# Shaping a minibinder against a CoA-binding domain-containing protein

A helical tyrosine stands out at this site on the target, a CoA-binding domain-containing protein, offering a broad ring for packing and a hydroxyl for hydrogen bonding. The rest of the site includes two methionines and several loops.

Target sequence: MQDLINEFISQKRFAIVGATDDPQKYGNEIFKNLRSRGYEVYPVNPRLKELEGSKCYPTLSDIPVKVDVVDIVVPPTVAEEVVKEAKRLGLECIWLQPGAESEAIVSFCQENGMKVVYNVCVMMN

Starting 69-residue minibinder: GIEPLSREDANRMIGLITRNLVGGPENPDFRPTPESLAWLRENRARFDRFVEENIGSDFFARALDRVLQ

This is the structural model for those sequences.
């Protein structure tokens, strides 16, 4: 797992699925943390048009560039649809934050040749 | 001084906090067990120091307050 974590954090473009403007939510803190560390951050939230001066995208498909890492901060039922979308887009690096993962999602990623990091917080890496 | 929290234990504490925030009631780890809550309380100072040194945000302190209520 640590080698895969190191590979992901060495990348540049992160989609943050579940980024939000609510400061009590994990997705708000992750967005701010990654942006402050110099990553190109693409927030994804169907309920927002903008997040703290950045354009917010309704879906992964709406992001106009190919992101390197899909960082997922939504419940597992939603995360399942996100990883299916990521597969269709050829996005192969999936980071499931604690609370977003399930055995089904991890198995789906592994069975489809997608690299998956799970059960670790991006902010302590 | 306070004995440093290992990265493994810090990650576990973060997981207990964030699964409450992200996964909702359908997540089997949504609610920490009484044993996990006791462990969080016992190690609160070590966790706060770890977060200050490695992340530099009060988010987890605020979130942990809510988990322990």
């Amino acid at each position: 797992m640590q080698d895969l974590i190191n590979e992901f954090i060495s990348q540049k473009r992160f989609a943050i699925v579940g980024a939000t403007d609510d400061p009590q939510k994990y997705g708000n803190e992750i967005f701010k943390n990654l942006r402050s560390r110099g990553y190109e951050v693409y927030p994804v939230n169907p309920r927002l048009k903008e997040l703290e001066g950045s354009k917010c995208y309704p879906t992964l498909s709406d992001i106009p560039v190919k992101v390197d890492v899909v960082d997922i901060v939504v419940p597992p039922t939603v995360a399942e649809e996100v990883v299916k979308e990521a597969k269709r887009l050829g996005l192969e690096c999936i980071w499931l934050q604690p609370g977003a993962e399930s055995e089904a999602i991890v198995s789906f990623c592994q069975e489809n040749g997608m690299k998956v990091v799970y059960n670790v917080c991006v902010m302590m890496n | 001084g306070i004995e440093p929290l290992s990265r493994e234990d810090a990650n576990r504490m973060i997981g207990l906090i964030t699964r409450n925030l992200v996964g909702g009631p359908e997540n089997p780890d949504f609610r920490p067990t009484p044993e996990s809550l006791a462990w969080l309380r016992e190690n609160r100072a070590r966790f706060d120091r770890f977060v200050e040194e490695n992340i530099g945000s009060d988010f987890f302190a605020r979130a942990l307050d809510r988990v322990l209520q």

Binder helix 1 reaches that tyrosine, Y26, and the target's loops. Helix 2 meets target M123 and M124, and helix 3 lies along target Q24 to E29. The structures and binding effects below, however believable, are computed rather than measured. Each trial modifies the running best and is compared with it.

## 1. G15M, E26A, N27L

These substitutions leave predicted binding about the same and are not kept. In helix 1, the new methionine rests against target P98 and N119, while binder A26 and L27 make no lasting contact. Extra packing brings no net gain here.

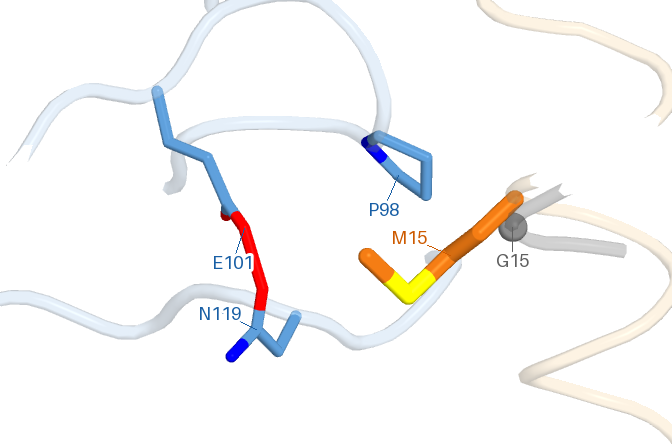
G15M beside target P98, E101 and N119, with the old residue gray, the new orange and the target blue. Here and below, any dashes link polar atoms that lie close in one sampled model; the text follows the consensus of the predictions, so the two can differ.

## 2. R7E, E26Q, F60W

This trio is predicted to weaken binding greatly. Binder R7 hydrogen-bonds to the backbone of target M124, whereas the shorter glutamate only grazes that residue. Q26 stays off the interface. Tryptophan keeps F60's contacts with target Y26 and M123 and adds C121, but its bulk may disturb binder N11 and I55, which both lose contacts.

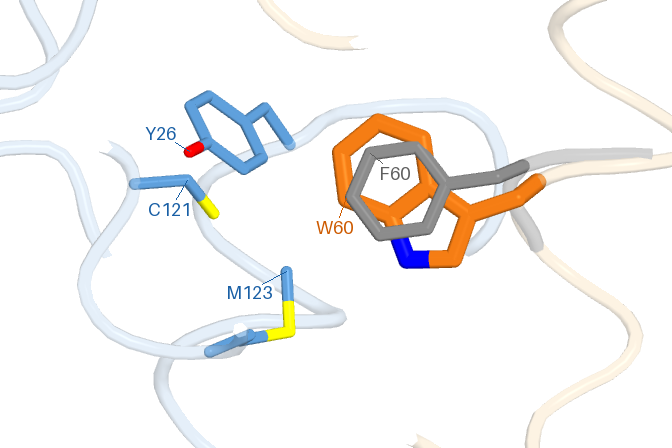
F60W with target Y26, C121 and M123.

## 3. I14G, R19H, F60E

The variant is predicted to bind worse, and its pose shifts. Glycine gives up I14's packing against target C121 and M124. Histidine turns R19's salt bridge with target E101 into a hydrogen bond. Binder E60 hydrogen-bonds to target Y26, though a charge among nonpolar neighbours is probably costly.

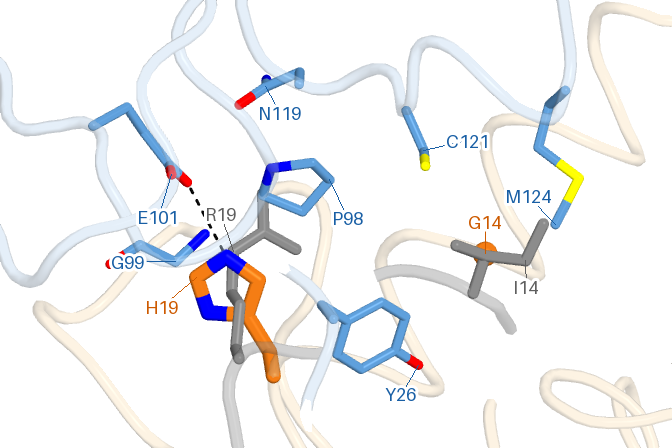
R19H and I14G among target Y26, P98, G99, E101, N119, C121 and M124.

## 4. P25D, F30L

This pair is predicted to strengthen binding, giving a new running best. Binder position 25 stays off the interface, and the loop residue L30 only brushes target G99, so the contacts do not explain the gain.

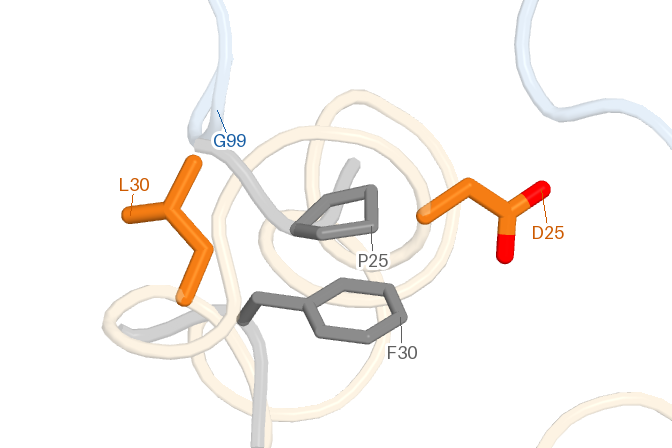
F30L and P25D, shown with target G99.

## 5. N11M, F60I, R66Y

Together these are predicted to bind much worse. Methionine touches target V120 and M124 but cannot reproduce N11's hydrogen bond to the target N119 backbone. In helix 3, I60 loses target Y26 and M123, and Y66 loses target Q24. Any of these losses could contribute.

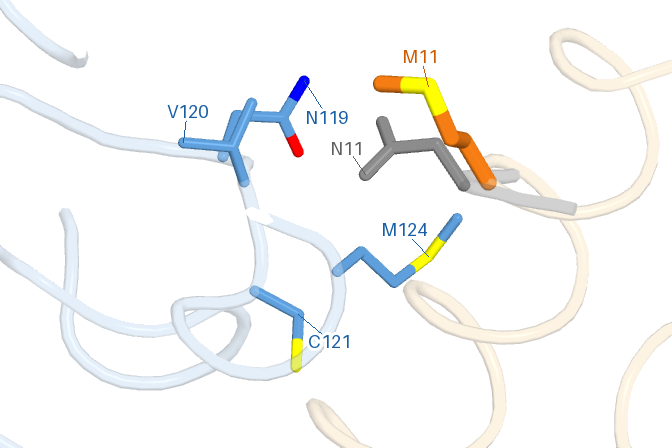
N11M beside target N119, V120, C121 and M124.

## 6. V22G, E26A, F59Y

These changes are predicted to weaken binding. The pose moves, and binder Y59 adds hydrogen bonds to the backbone of target Q24 and Y26, while binder A26 sheds only marginal contacts. Glycine abandons V22's packing with target Y26, V73, V74, P75 and G99, a loss that plausibly outweighs the new bonds.

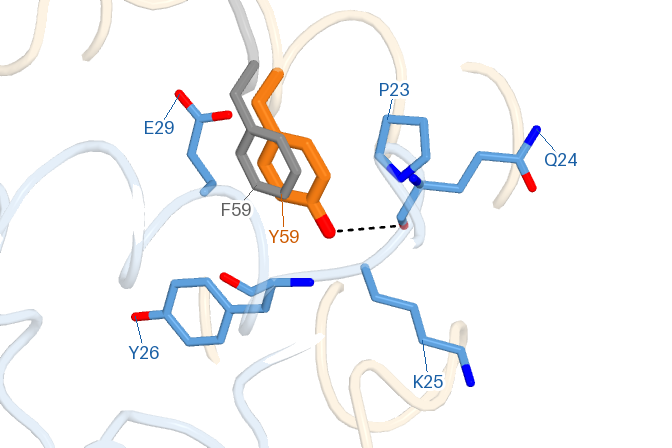
F59Y against target P23, Q24, K25, Y26 and E29.

## 7. I14L, I55V

With these two substitutions, the design is predicted to bind worse. Leucine keeps target M124 but loses C121, and valine moves from target M123 to M124. Binder N11 also loses contacts. Both positions stay hydrophobic, which suggests that side-chain shape matters too.

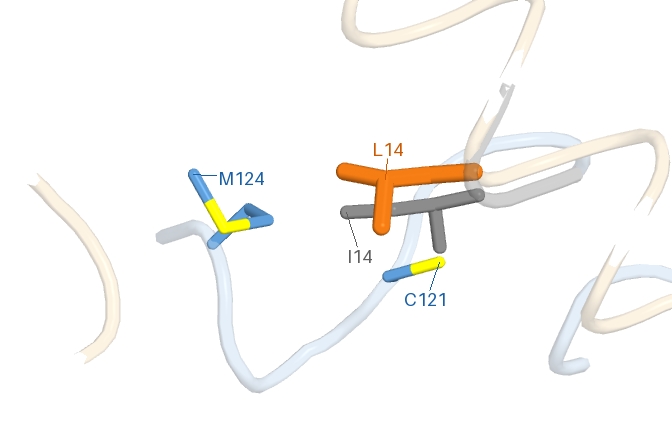
I14L with target C121 and M124.

## 8. G15P, R19K, I55V

This set is predicted to weaken binding sharply. Lysine retains R19's charge, yet loses its salt bridge to target E101 and hydrogen bond to target N119. Proline touches target P98 but may distort helix 1, and valine again trades target M123 for M124. New backbone hydrogen bonds to target K25 and Y26 apparently cannot compensate.

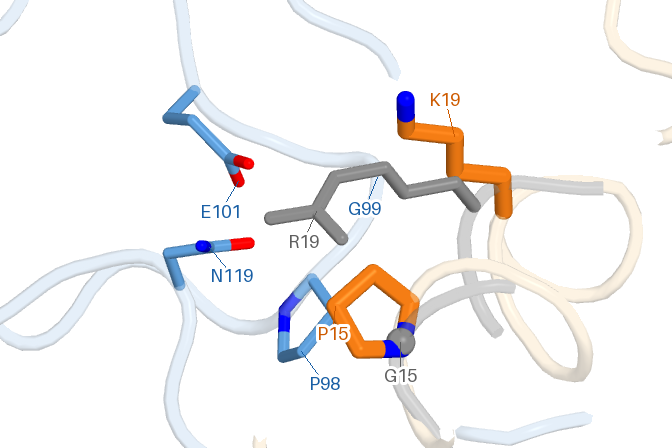
R19K and G15P near target P98, G99, E101 and N119.

## 9. N11F, L30A, R62Q

The resulting design is predicted to bind far worse. Phenylalanine still meets target M124 but lacks the amide that bonded to target N119, and binder R7 loses its hydrogen bond as well. A30 and Q62 surrender only faint contacts, making position 11 the likeliest cause.

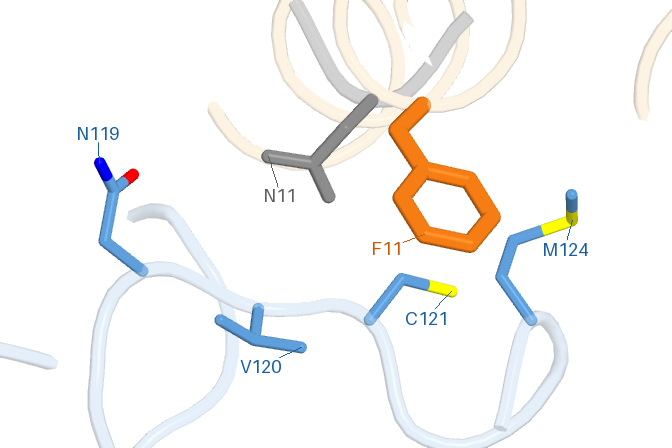
N11F with target N119, V120, C121 and M124.

## 10. V22D, G23F, D25P

This combination is predicted to strengthen binding and becomes the running best. Binder F23 takes over V22's packing against target V73, V74, P75 and G99. Binder D22 lies against target K25 and hydrogen-bonds to the target Y26 backbone, while P25 makes no steady contact. Giving the nonpolar patch and the polar backbone separate partners seems to pay, even though binder R19 loses its salt bridge.

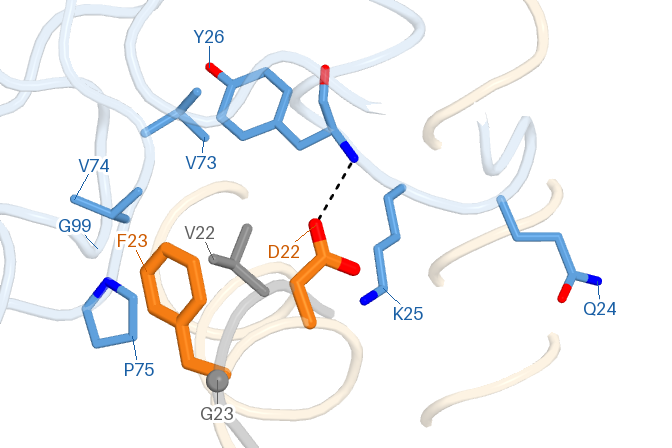
V22D and G23F, with the old binder overlaid on the new pose, beside target Q24 to Y26, V73 to P75 and G99.

## 11. L30I, F59L, F60Y

These substitutions are predicted to weaken binding severely. No reliable pose emerges, so the new contacts cannot be read. Binder F59 and F60 both sat against target Y26, and shrinking one while adding a hydroxyl to the other may spoil that fit.

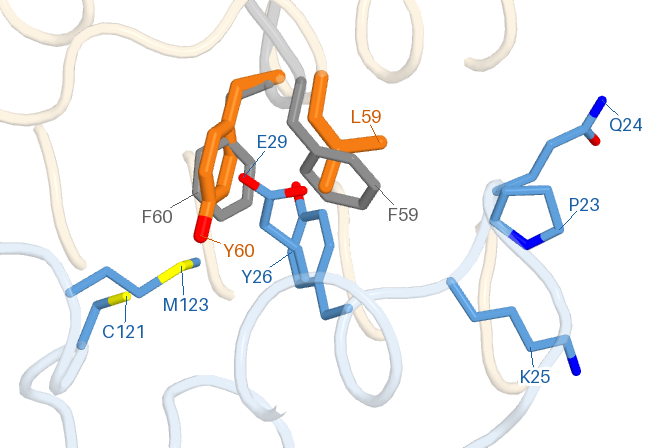
F59L and F60Y, shown with target P23 to Y26, E29, C121 and M123.

## 12. N27D, S57T, A63S

Predicted binding is essentially unchanged, and the running best stands. Threonine preserves the hydroxyl of binder S57 and its hydrogen bond to target E29. D27 drops a glancing contact with target P75, and S63 gains one with target Q24.

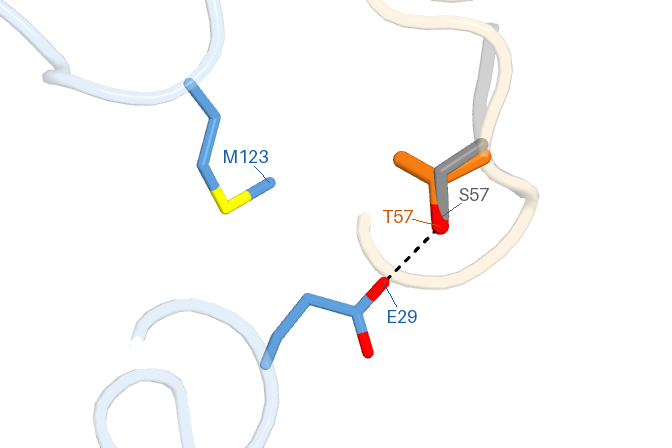
S57T with target E29 and M123.

## 13. N27E, F60I

This variant is predicted to bind much worse. Glutamate gains packing with target P75 and a hydrogen bond to target T77. Isoleucine, however, hardly reaches target Y26 and loses M123. As in trial 5, a branched side chain seems a poor replacement for the flat ring.

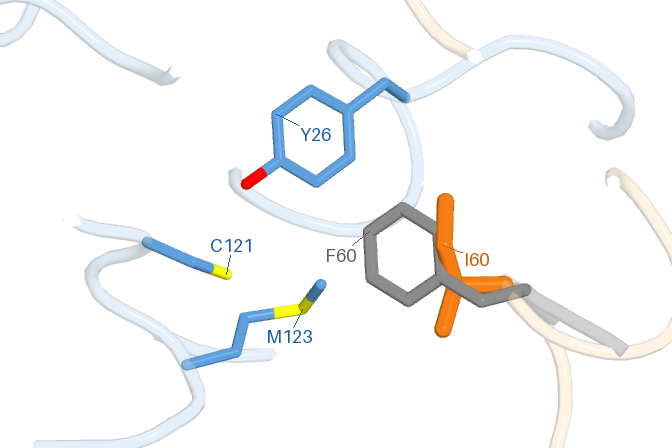
F60I beside target Y26, C121 and M123.

## 14. D22Y, F59K, R66Y

All three together are predicted to weaken binding greatly. The replaced residues all engaged the target stretch from Q24 to Y26. Disrupting that grip is a reasonable explanation, but the pose is too uncertain to confirm it.

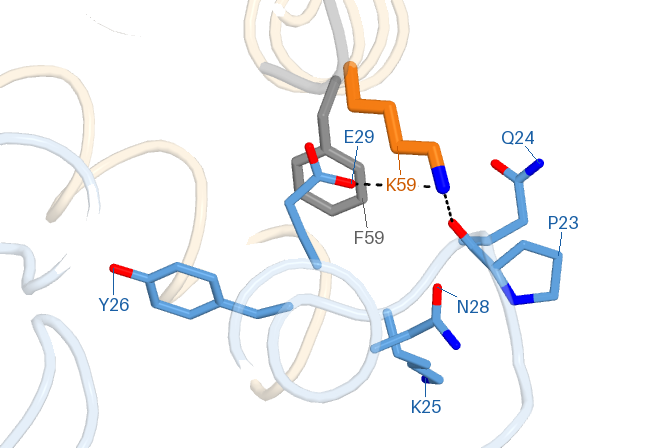
F59K, shown with target P23 to Y26, N28 and E29.

## 15. N54S, F59P

The design carrying this pair is predicted to bind far worse. Serine gains packing with target M124, but proline keeps only target E29, losing Q24, K25 and Y26. Binder S57's hydrogen bond also disappears, perhaps because proline alters the start of helix 3.

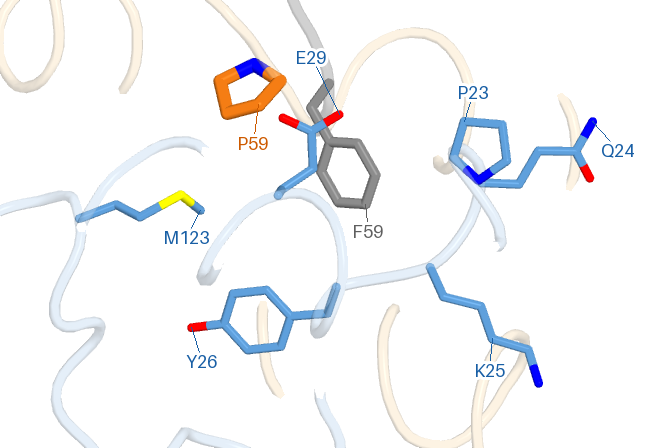
F59P with target P23 to Y26, E29 and M123.

## 16. L30M, R66N

These two are predicted to weaken binding markedly. Methionine, like leucine, merely skims target P75 and P76. The short asparagine loses R66's packing and hydrogen bond with target Q24, probably the main cost, although binder F23 also loses target V73.

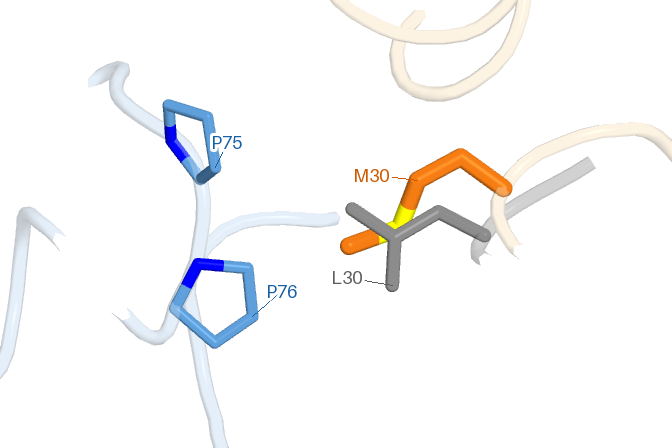
L30M near target P75 and P76.

## 17. N20H, P32A, A63S

This design is predicted to bind better and becomes the running best. Binder H20 and A32 have no persistent target contact, and S63 only brushes target Q24, as it did without a net gain in trial 12. The contacts leave the improvement unexplained.

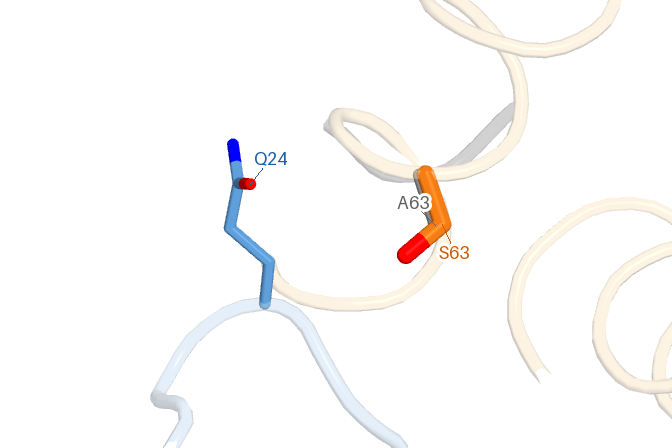
A63S beside target Q24.

## What this target wants from a binder

The overall best comes from trial 17 and is predicted to bind far better than the start. It carries N20H, V22D, G23F, F30L, P32A and A63S, with position 25 back at proline.

Final sequence: GIEPLSREDANRMIGLITRHLDFGPENPDLRATPESLAWLRENRARFDRFVEENIGSDFFARSLDRVLQ

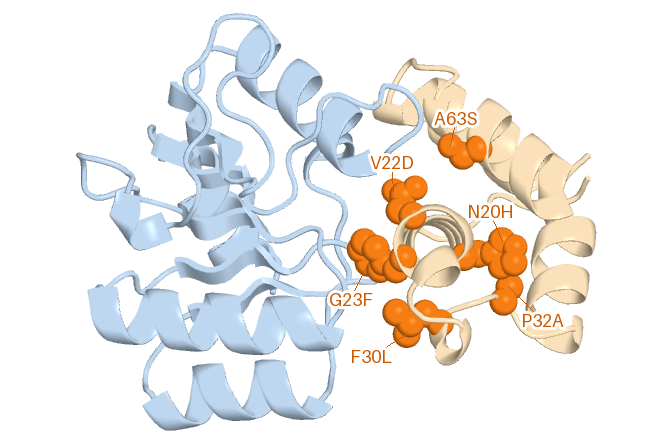
The final complex, with the target pale blue, the binder pale orange and side chains that differ from the start as orange spheres.

Around target Y26, the predictions favor phenylalanines at binder positions 59 and 60, supported by I14 and T18. Nearby, they favor a long arginine at 66 for the target Q24 backbone and accept serine or threonine at 57 for target E29. They also favor pairing binder D22, which bonds to the target Y26 backbone, with F23, which covers target V73 to P75.

Near the target's methionines, the favored designs keep hydrophobic F50 and I55. Along helix 1, they keep R7, N11 and R19, whose polar groups hydrogen-bond to the target's backbone.

The predictions disfavor designs that replace F60, R66 or N11, strip packing residues to glycine, or put proline at 15 or 59. Even I14L with I55V is predicted to weaken binding. Because every trial combines substitutions, each single-position preference remains an inference.